# Side-chain replacements in a minibinder against UniProt Q553D3

Target, from the protein with UniProt accession Q553D3: NRFKSVNELYSTELSYLNSLLILRDFYFIPMEVEARVTKLFKSEEINKVFSNLKSILQISTEITHLLEERLSVSPVKIGDIFVKFAPIFKIYVEYVNNFDKVAPQLKAMTENPQSKKFFSEQRNKSRVATDINSLLIMPVQRCPRYELLLREILKHTQEDHVEFKNIKSAYESIKDINKYINDR

Starting minibinder: GSSVQLYIMVEGDSPEKLREFAERVIEEARKLAEKLGGKIRVEVTRDGNRLFIVITIKGLTPEEAKEIAERLKELAEELAKKLGLEVYITEEIRK

This is the structural model for those sequences.
Amino acid sequence: NRFKSVNELYSTELSYLNSLLILRDFYFIPMEVEARVTKLFKSEEINKVFSNLKSILQISTEITHLLEERLSVSPVKIGDIFVKFAPIFKIYVEYVNNFDKVAPQLKAMTENPQSKKFFSEQRNKSRVATDINSLLIMPVQRCPRYELLLREILKHTQEDHVEFKNIKSAYESIKDINKYINDR
Amino acid sequence: GSSVQLYIMVEGDSPEKLREFAERVIEEARKLAEKLGGKIRVEVTRDGNRLFIVITIKGLTPEEAKEIAERLKELAEELAKKLGLEVYITEEIRK
């Protein structure tokens, strides 16, 4: 039903946000500290791995907050969130276009045994089994997944429902953004 | 108090014009925050032809948050037009 599909959008956004926070708190920030203190990493290497992750994190943080607010109110209205943020999602182009460089960069860095140990230690501290490569691909997958989630919500939204127009607009806007990202 | 968060993406082919855009919008935001006693935080990310700017101002009344959002949005749109840049802005106001 509609409520279940909207809750799936929220629960997967929260999971996505948590993955981005792990990237920031257990990898990006500690790597910047090591770059400054021990010179284990160069700033340019860190930037190649993470691209504009911080911007993506800020957007997901806001979407998560908005979804939490909207789910506490009846009727549940979330389509306008995606209509508003769809143009901003163009920043995903840079992340997606950079992604084919990430795995080679990480491989080059981990040829150094000290770097390999660092990544293993940070993974242990994060207490998640997911490795950094599996976390870094998640923004690449998120916009396509927004499209699928919105399509499912639209499927369960009757044409006379107060949110039909906004969900349809959100779906179409995200479809256009995915095409934009794919064409770049 | 209330807060405002502005999400600004600006794009164009001139790094100098992108820099000018960011500097002028951020400076106005800092002036407005100081005038109203708000606490400001600014984040800027640059990648290629784009800047992503997040401006957060806390410690405002609801009316102040709304006014700041409107003024910065108008400034950003006017400045982007003058500089030949494309701009996309959304804002959220929290009570």

All structures and effects on binding described here are computed rather than measured, and each outcome reflects how a predicted interface is scored.

(1) The first candidate, Q5->H on binder strand 1, scores about level with the starting design, which remains the parent sequence. Glutamine only grazes target E62, and histidine does the same. Some contacts change elsewhere, but neither side chain engages the nearby carboxylate firmly.

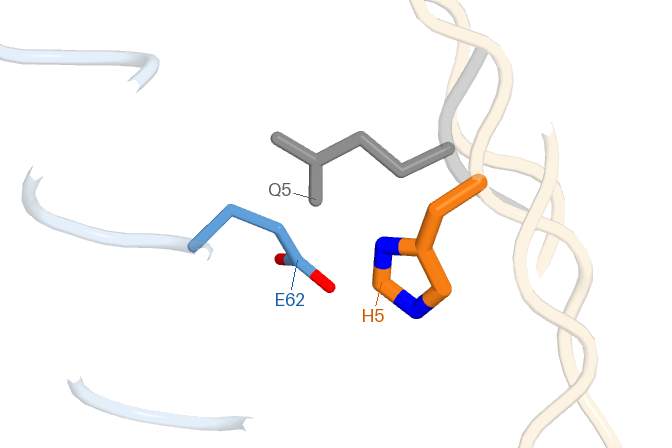
Binder Q5->H beside target E62, with the old side chain in gray, the new one in orange and the target in blue. Here and below, any dashes link polar atoms that lie close in one sampled model; the text follows the consensus of the predictions, so the two can differ.

(2) T90->W on strand 4 is probably a poorer predicted binder than the parent sequence and is not kept. Threonine rests against target K84 and F85, and the larger indole also reaches target L66 and I81. The binder shifts, however, and its T45 loses contact with target N52 and S55. Accommodating the ring may cost more than the added packing returns.

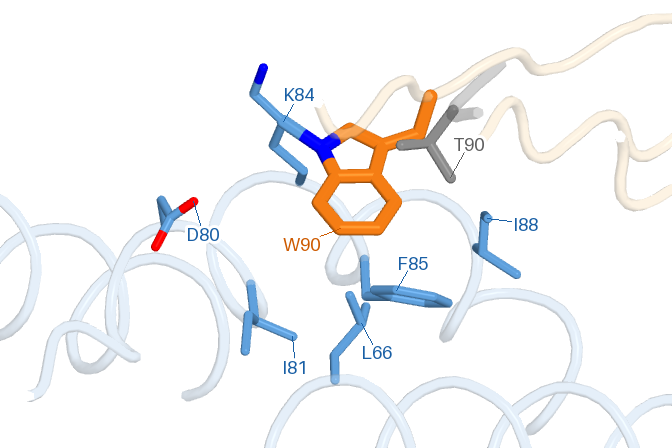
Binder T90->W among target L66, D80, I81, K84, F85 and I88.

(3) With T90->R, the predicted effect is strongly negative, and threonine stays. The binder can no longer be placed reliably, so no contacts can be assigned to the arginine. A long cationic side chain plausibly fits badly where threonine meets the aromatic F85 and positively charged K84 of the target.

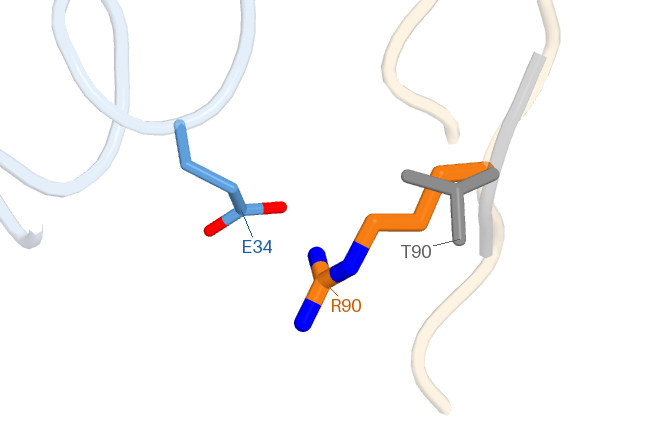
Binder T90->R with target E34, the old binder superimposed on the new pose.

(4) Q5->R on strand 1 scores far above the parent sequence and takes its place. Where glutamine hardly reaches target E62, arginine forms salt bridges with target E62 and E69. Its length and positive charge probably suit this acidic helix face in a way that the shorter, mostly neutral histidine cannot. Nearby, binder M9 moves from target K90 to I88, and binder F52 gains packing against target Q58.

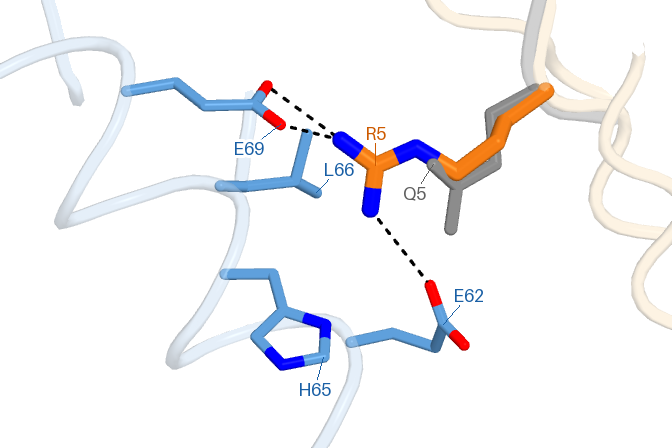
Binder Q5->R with target E62, H65, L66 and E69, the old binder superimposed on the new pose.

(5) The strand 2 replacement D47->Y underperforms the new parent sequence by a wide margin in silico and is dropped. Aspartate hydrogen-bonds to target N52 and lies near the like charge of target E94, whereas tyrosine lies against target I91 and E94. Removing an apparent repulsion might seem helpful, but the pose changes, separating binder R5 from target E69 and binder M9 from target I88. This wider rearrangement may account for the loss.

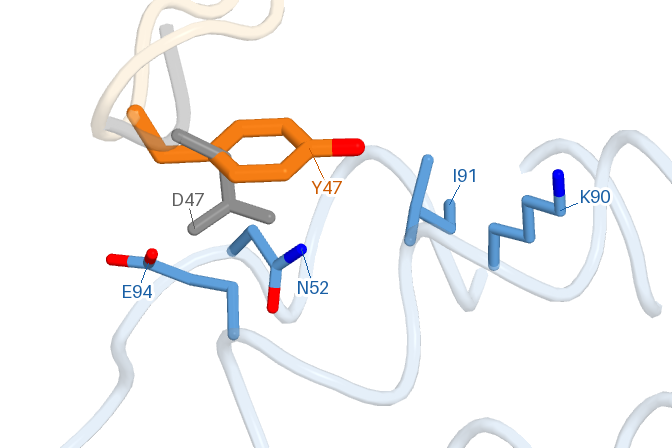
Binder D47->Y with target N52, K90, I91 and E94, the old binder superimposed on the new pose.

(6) R46->D, also on strand 2, gives a better predicted binder and joins R5 in the parent sequence. Both arginine and aspartate make only glancing contact with target S55, and no other interaction changes. The contacts do not explain this gain.

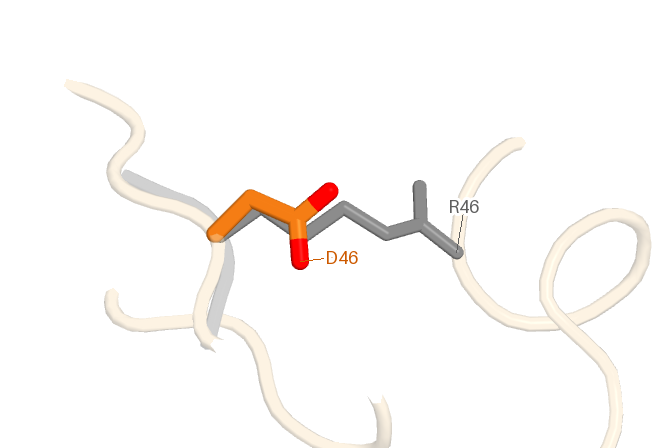
Binder R46->D, with no target residue near enough to be drawn.

(7) M9->I on strand 1 scores below the parent sequence, so methionine is retained. Both side chains sit against the hydrophobic target residues I88 and I91, but in the candidate binder R5 loses its salt bridge to target E69 and binder Y7 leaves target L66. Flexible methionine may adapt to this patch more easily than β-branched isoleucine.

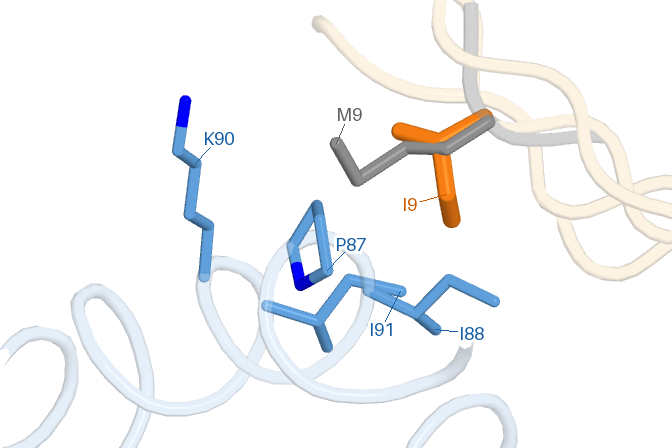
Binder M9->I beside target P87, I88, K90 and I91.

(8) For V54->Y on strand 3, the predicted effect is large and negative, and the parent sequence stands. Valine lies against target E62, while the tyrosine candidate yields no dependable model of the complex. There may be too little room for an aromatic ring, although no new contacts are available to confirm this.

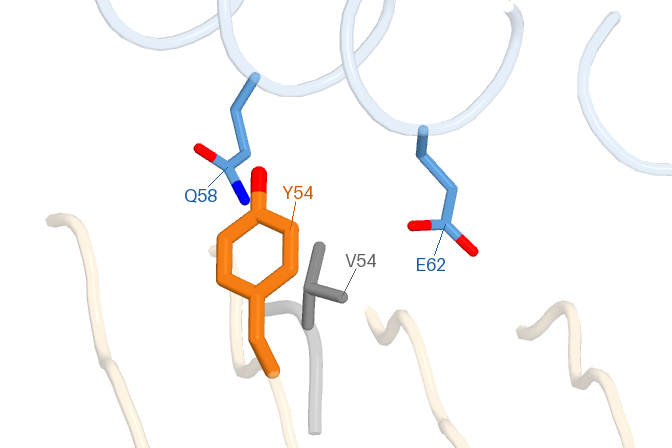
Binder V54->Y with target Q58 and E62.

(9) T90->V on strand 4 scores far below the parent sequence and is set aside. Threonine here touches target K84, and the similarly sized valine adds target F85 and I88. Elsewhere, binder Y7 loses its packing with target L66 and F85, and binder R5 parts from target E69. Since none of the replacements at this position helps, threonine's combination of small size and a hydroxyl may matter, but its local contacts do not explain so large a drop.

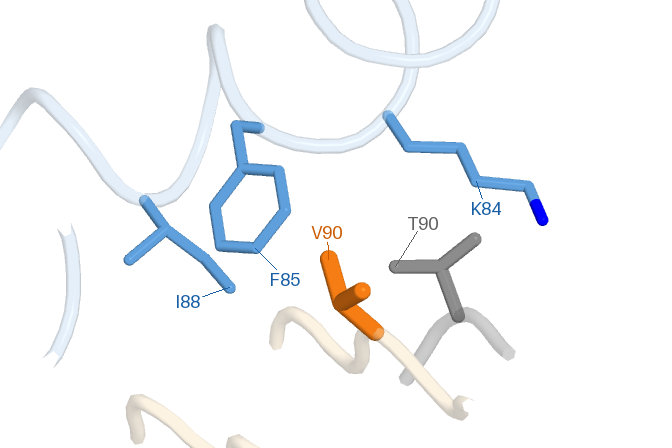
Binder T90->V beside target K84, F85 and I88.

(10) The candidate with F52->I on strand 3 probably underperforms in silico and is not carried forward. Phenylalanine covers target Q58, I59, I88 and I91. Isoleucine keeps I59 and I91 and picks up target S55, but gives up Q58 and I88, and binder R5 loses its salt bridge to target E62. The broad ring seems to fill this largely hydrophobic surface better.

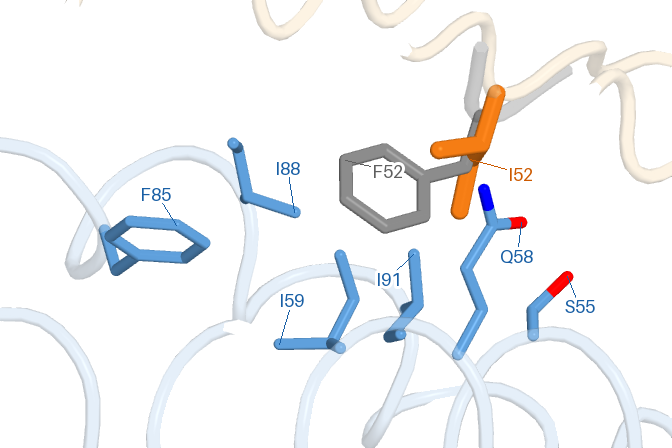
Binder F52->I among target S55, Q58, I59, F85, I88 and I91.

(11) Y7->F on strand 1 scores slightly above the parent sequence and is adopted. Tyrosine hydrogen-bonds to target E62 and contacts target L66 and F85. Phenylalanine forfeits that bond and the L66 contact, settling against target Q58, I59, E62 and F85 as the pose shifts. Binder R5 trades its salt bridge with target E69 for packing against target H65, and the backbone of binder D46 gains a hydrogen bond to target K54. The new seating appears to offset the lost interactions narrowly.

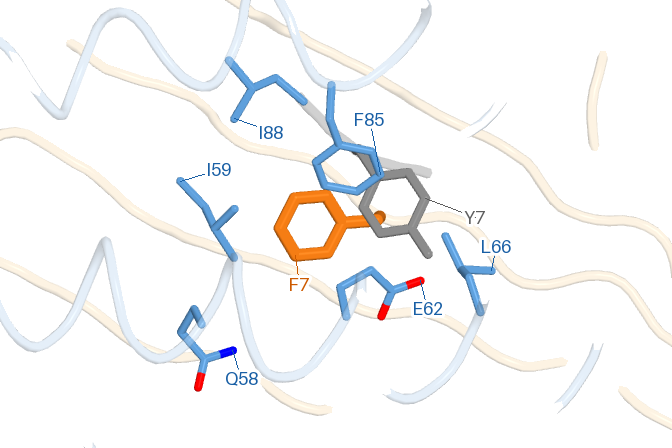
Binder Y7->F among target Q58, I59, E62, L66, F85 and I88.

(12) D47->N on strand 2 makes a much poorer predicted binder, and aspartate is kept. In the current parent sequence, aspartate leans on target K54 and hydrogen-bonds to both the backbone and side chain of target S55. Asparagine bonds to target E94 instead, and in the altered pose binder F7 leaves target I59 and binder M9 leaves target I88. The two side chains are nearly identical in shape, which suggests that the carboxylate helps set the binder's position.

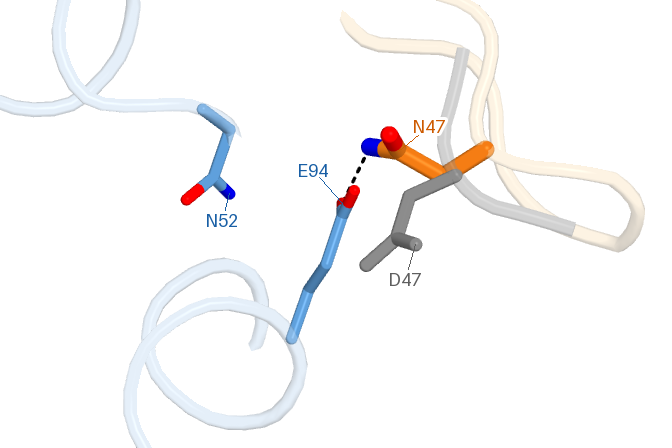
Binder D47->N with target N52 and E94, the old binder superimposed on the new pose.

(13) The predicted effect of E11->Q on strand 1 is roughly neutral, leaving the parent sequence unchanged. Glutamate forms a salt bridge with target K90, whereas glutamine merely brushes target I91. That ion pair apparently contributes little, as is common where water competes for charged groups.

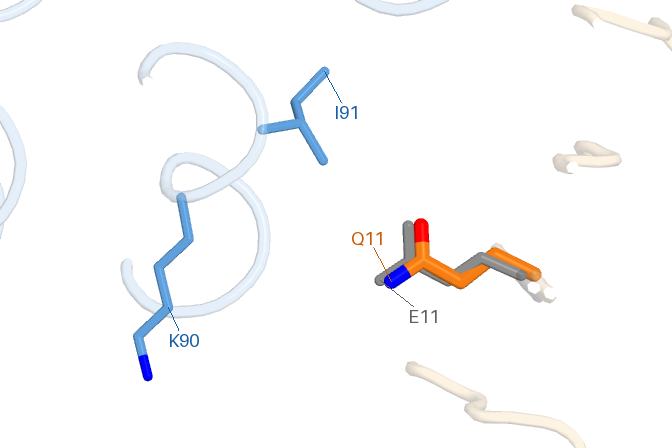
Binder E11->Q beside target K90 and I91.

(14) D47->I on strand 2 greatly underperforms the parent sequence in silico and is not retained. Isoleucine gives up aspartate's contacts with target K54 and S55 and lies against target I91 and E94. The binder moves, and its F7 and M9 again lose target I59 and I88, respectively. Tyrosine, asparagine and isoleucine all end up against target E94 in a shifted pose, so the negative charge may serve partly to disfavor that arrangement.

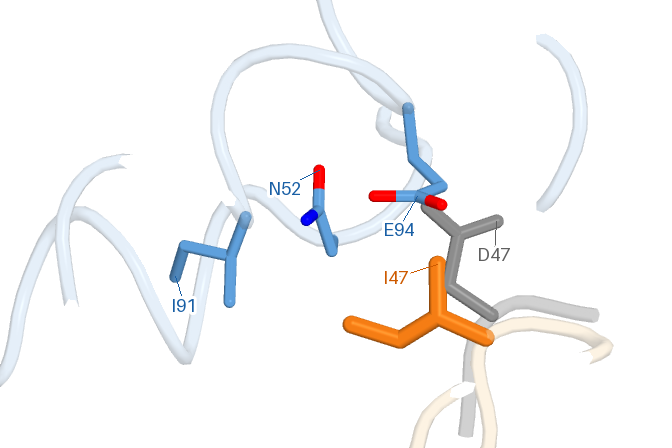
Binder D47->I with target N52, I91 and E94, the old binder superimposed on the new pose.

The best candidate overall carries Q5->R + Y7->F + R46->D. It scores far above the starting design, and its interface is predicted with confidence.

Final sequence: GSSVRLFIMVEGDSPEKLREFAERVIEEARKLAEKLGGKIRVEVTDDGNRLFIVITIKGLTPEEAKEIAERLKELAEELAKKLGLEVYITEEIRK

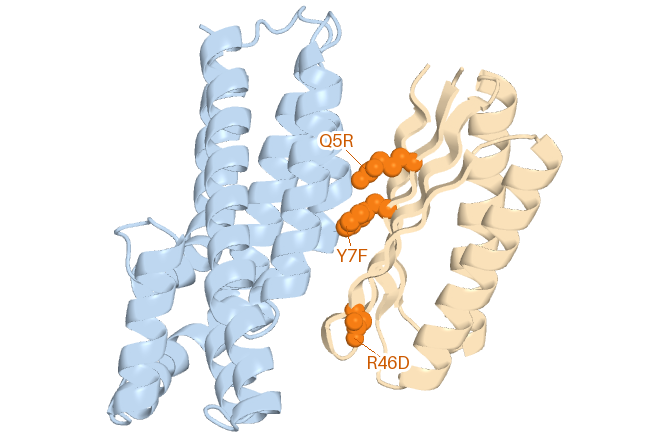
The whole final complex, with the target in pale blue, the binder in pale orange and the side chains of Q5->R + Y7->F + R46->D as orange spheres.

Against this target, the predictions favor a β-sheet that lays a hydrophobic center across the target helices. Binder F7 and F52 supply aromatic rings around target Q58 and I59, with F7 also reaching target F85 and slightly preferred to tyrosine. A flexible methionine at binder position 9 covers target I88 and I91, while binder Y88, which is not varied, meets target P87, I88 and K90.

Around that center, the predictions favor a long, positive arginine at binder position 5 to pair with target E62, aspartate at position 47 beside target K54 and S55, and threonine at position 90 against target K84 and F85. Aspartate is preferred to arginine at binder position 46 for reasons that remain unclear, and position 11 accepts glutamate or glutamine. They disfavor neutral replacements for binder D47, a bulky ring at 54, isoleucine at 9 and probably at 52, and arginine, valine or probably tryptophan at 90. Added local packing brings no predicted benefit at positions 47 and 90, where it comes with lost contacts elsewhere in the interface.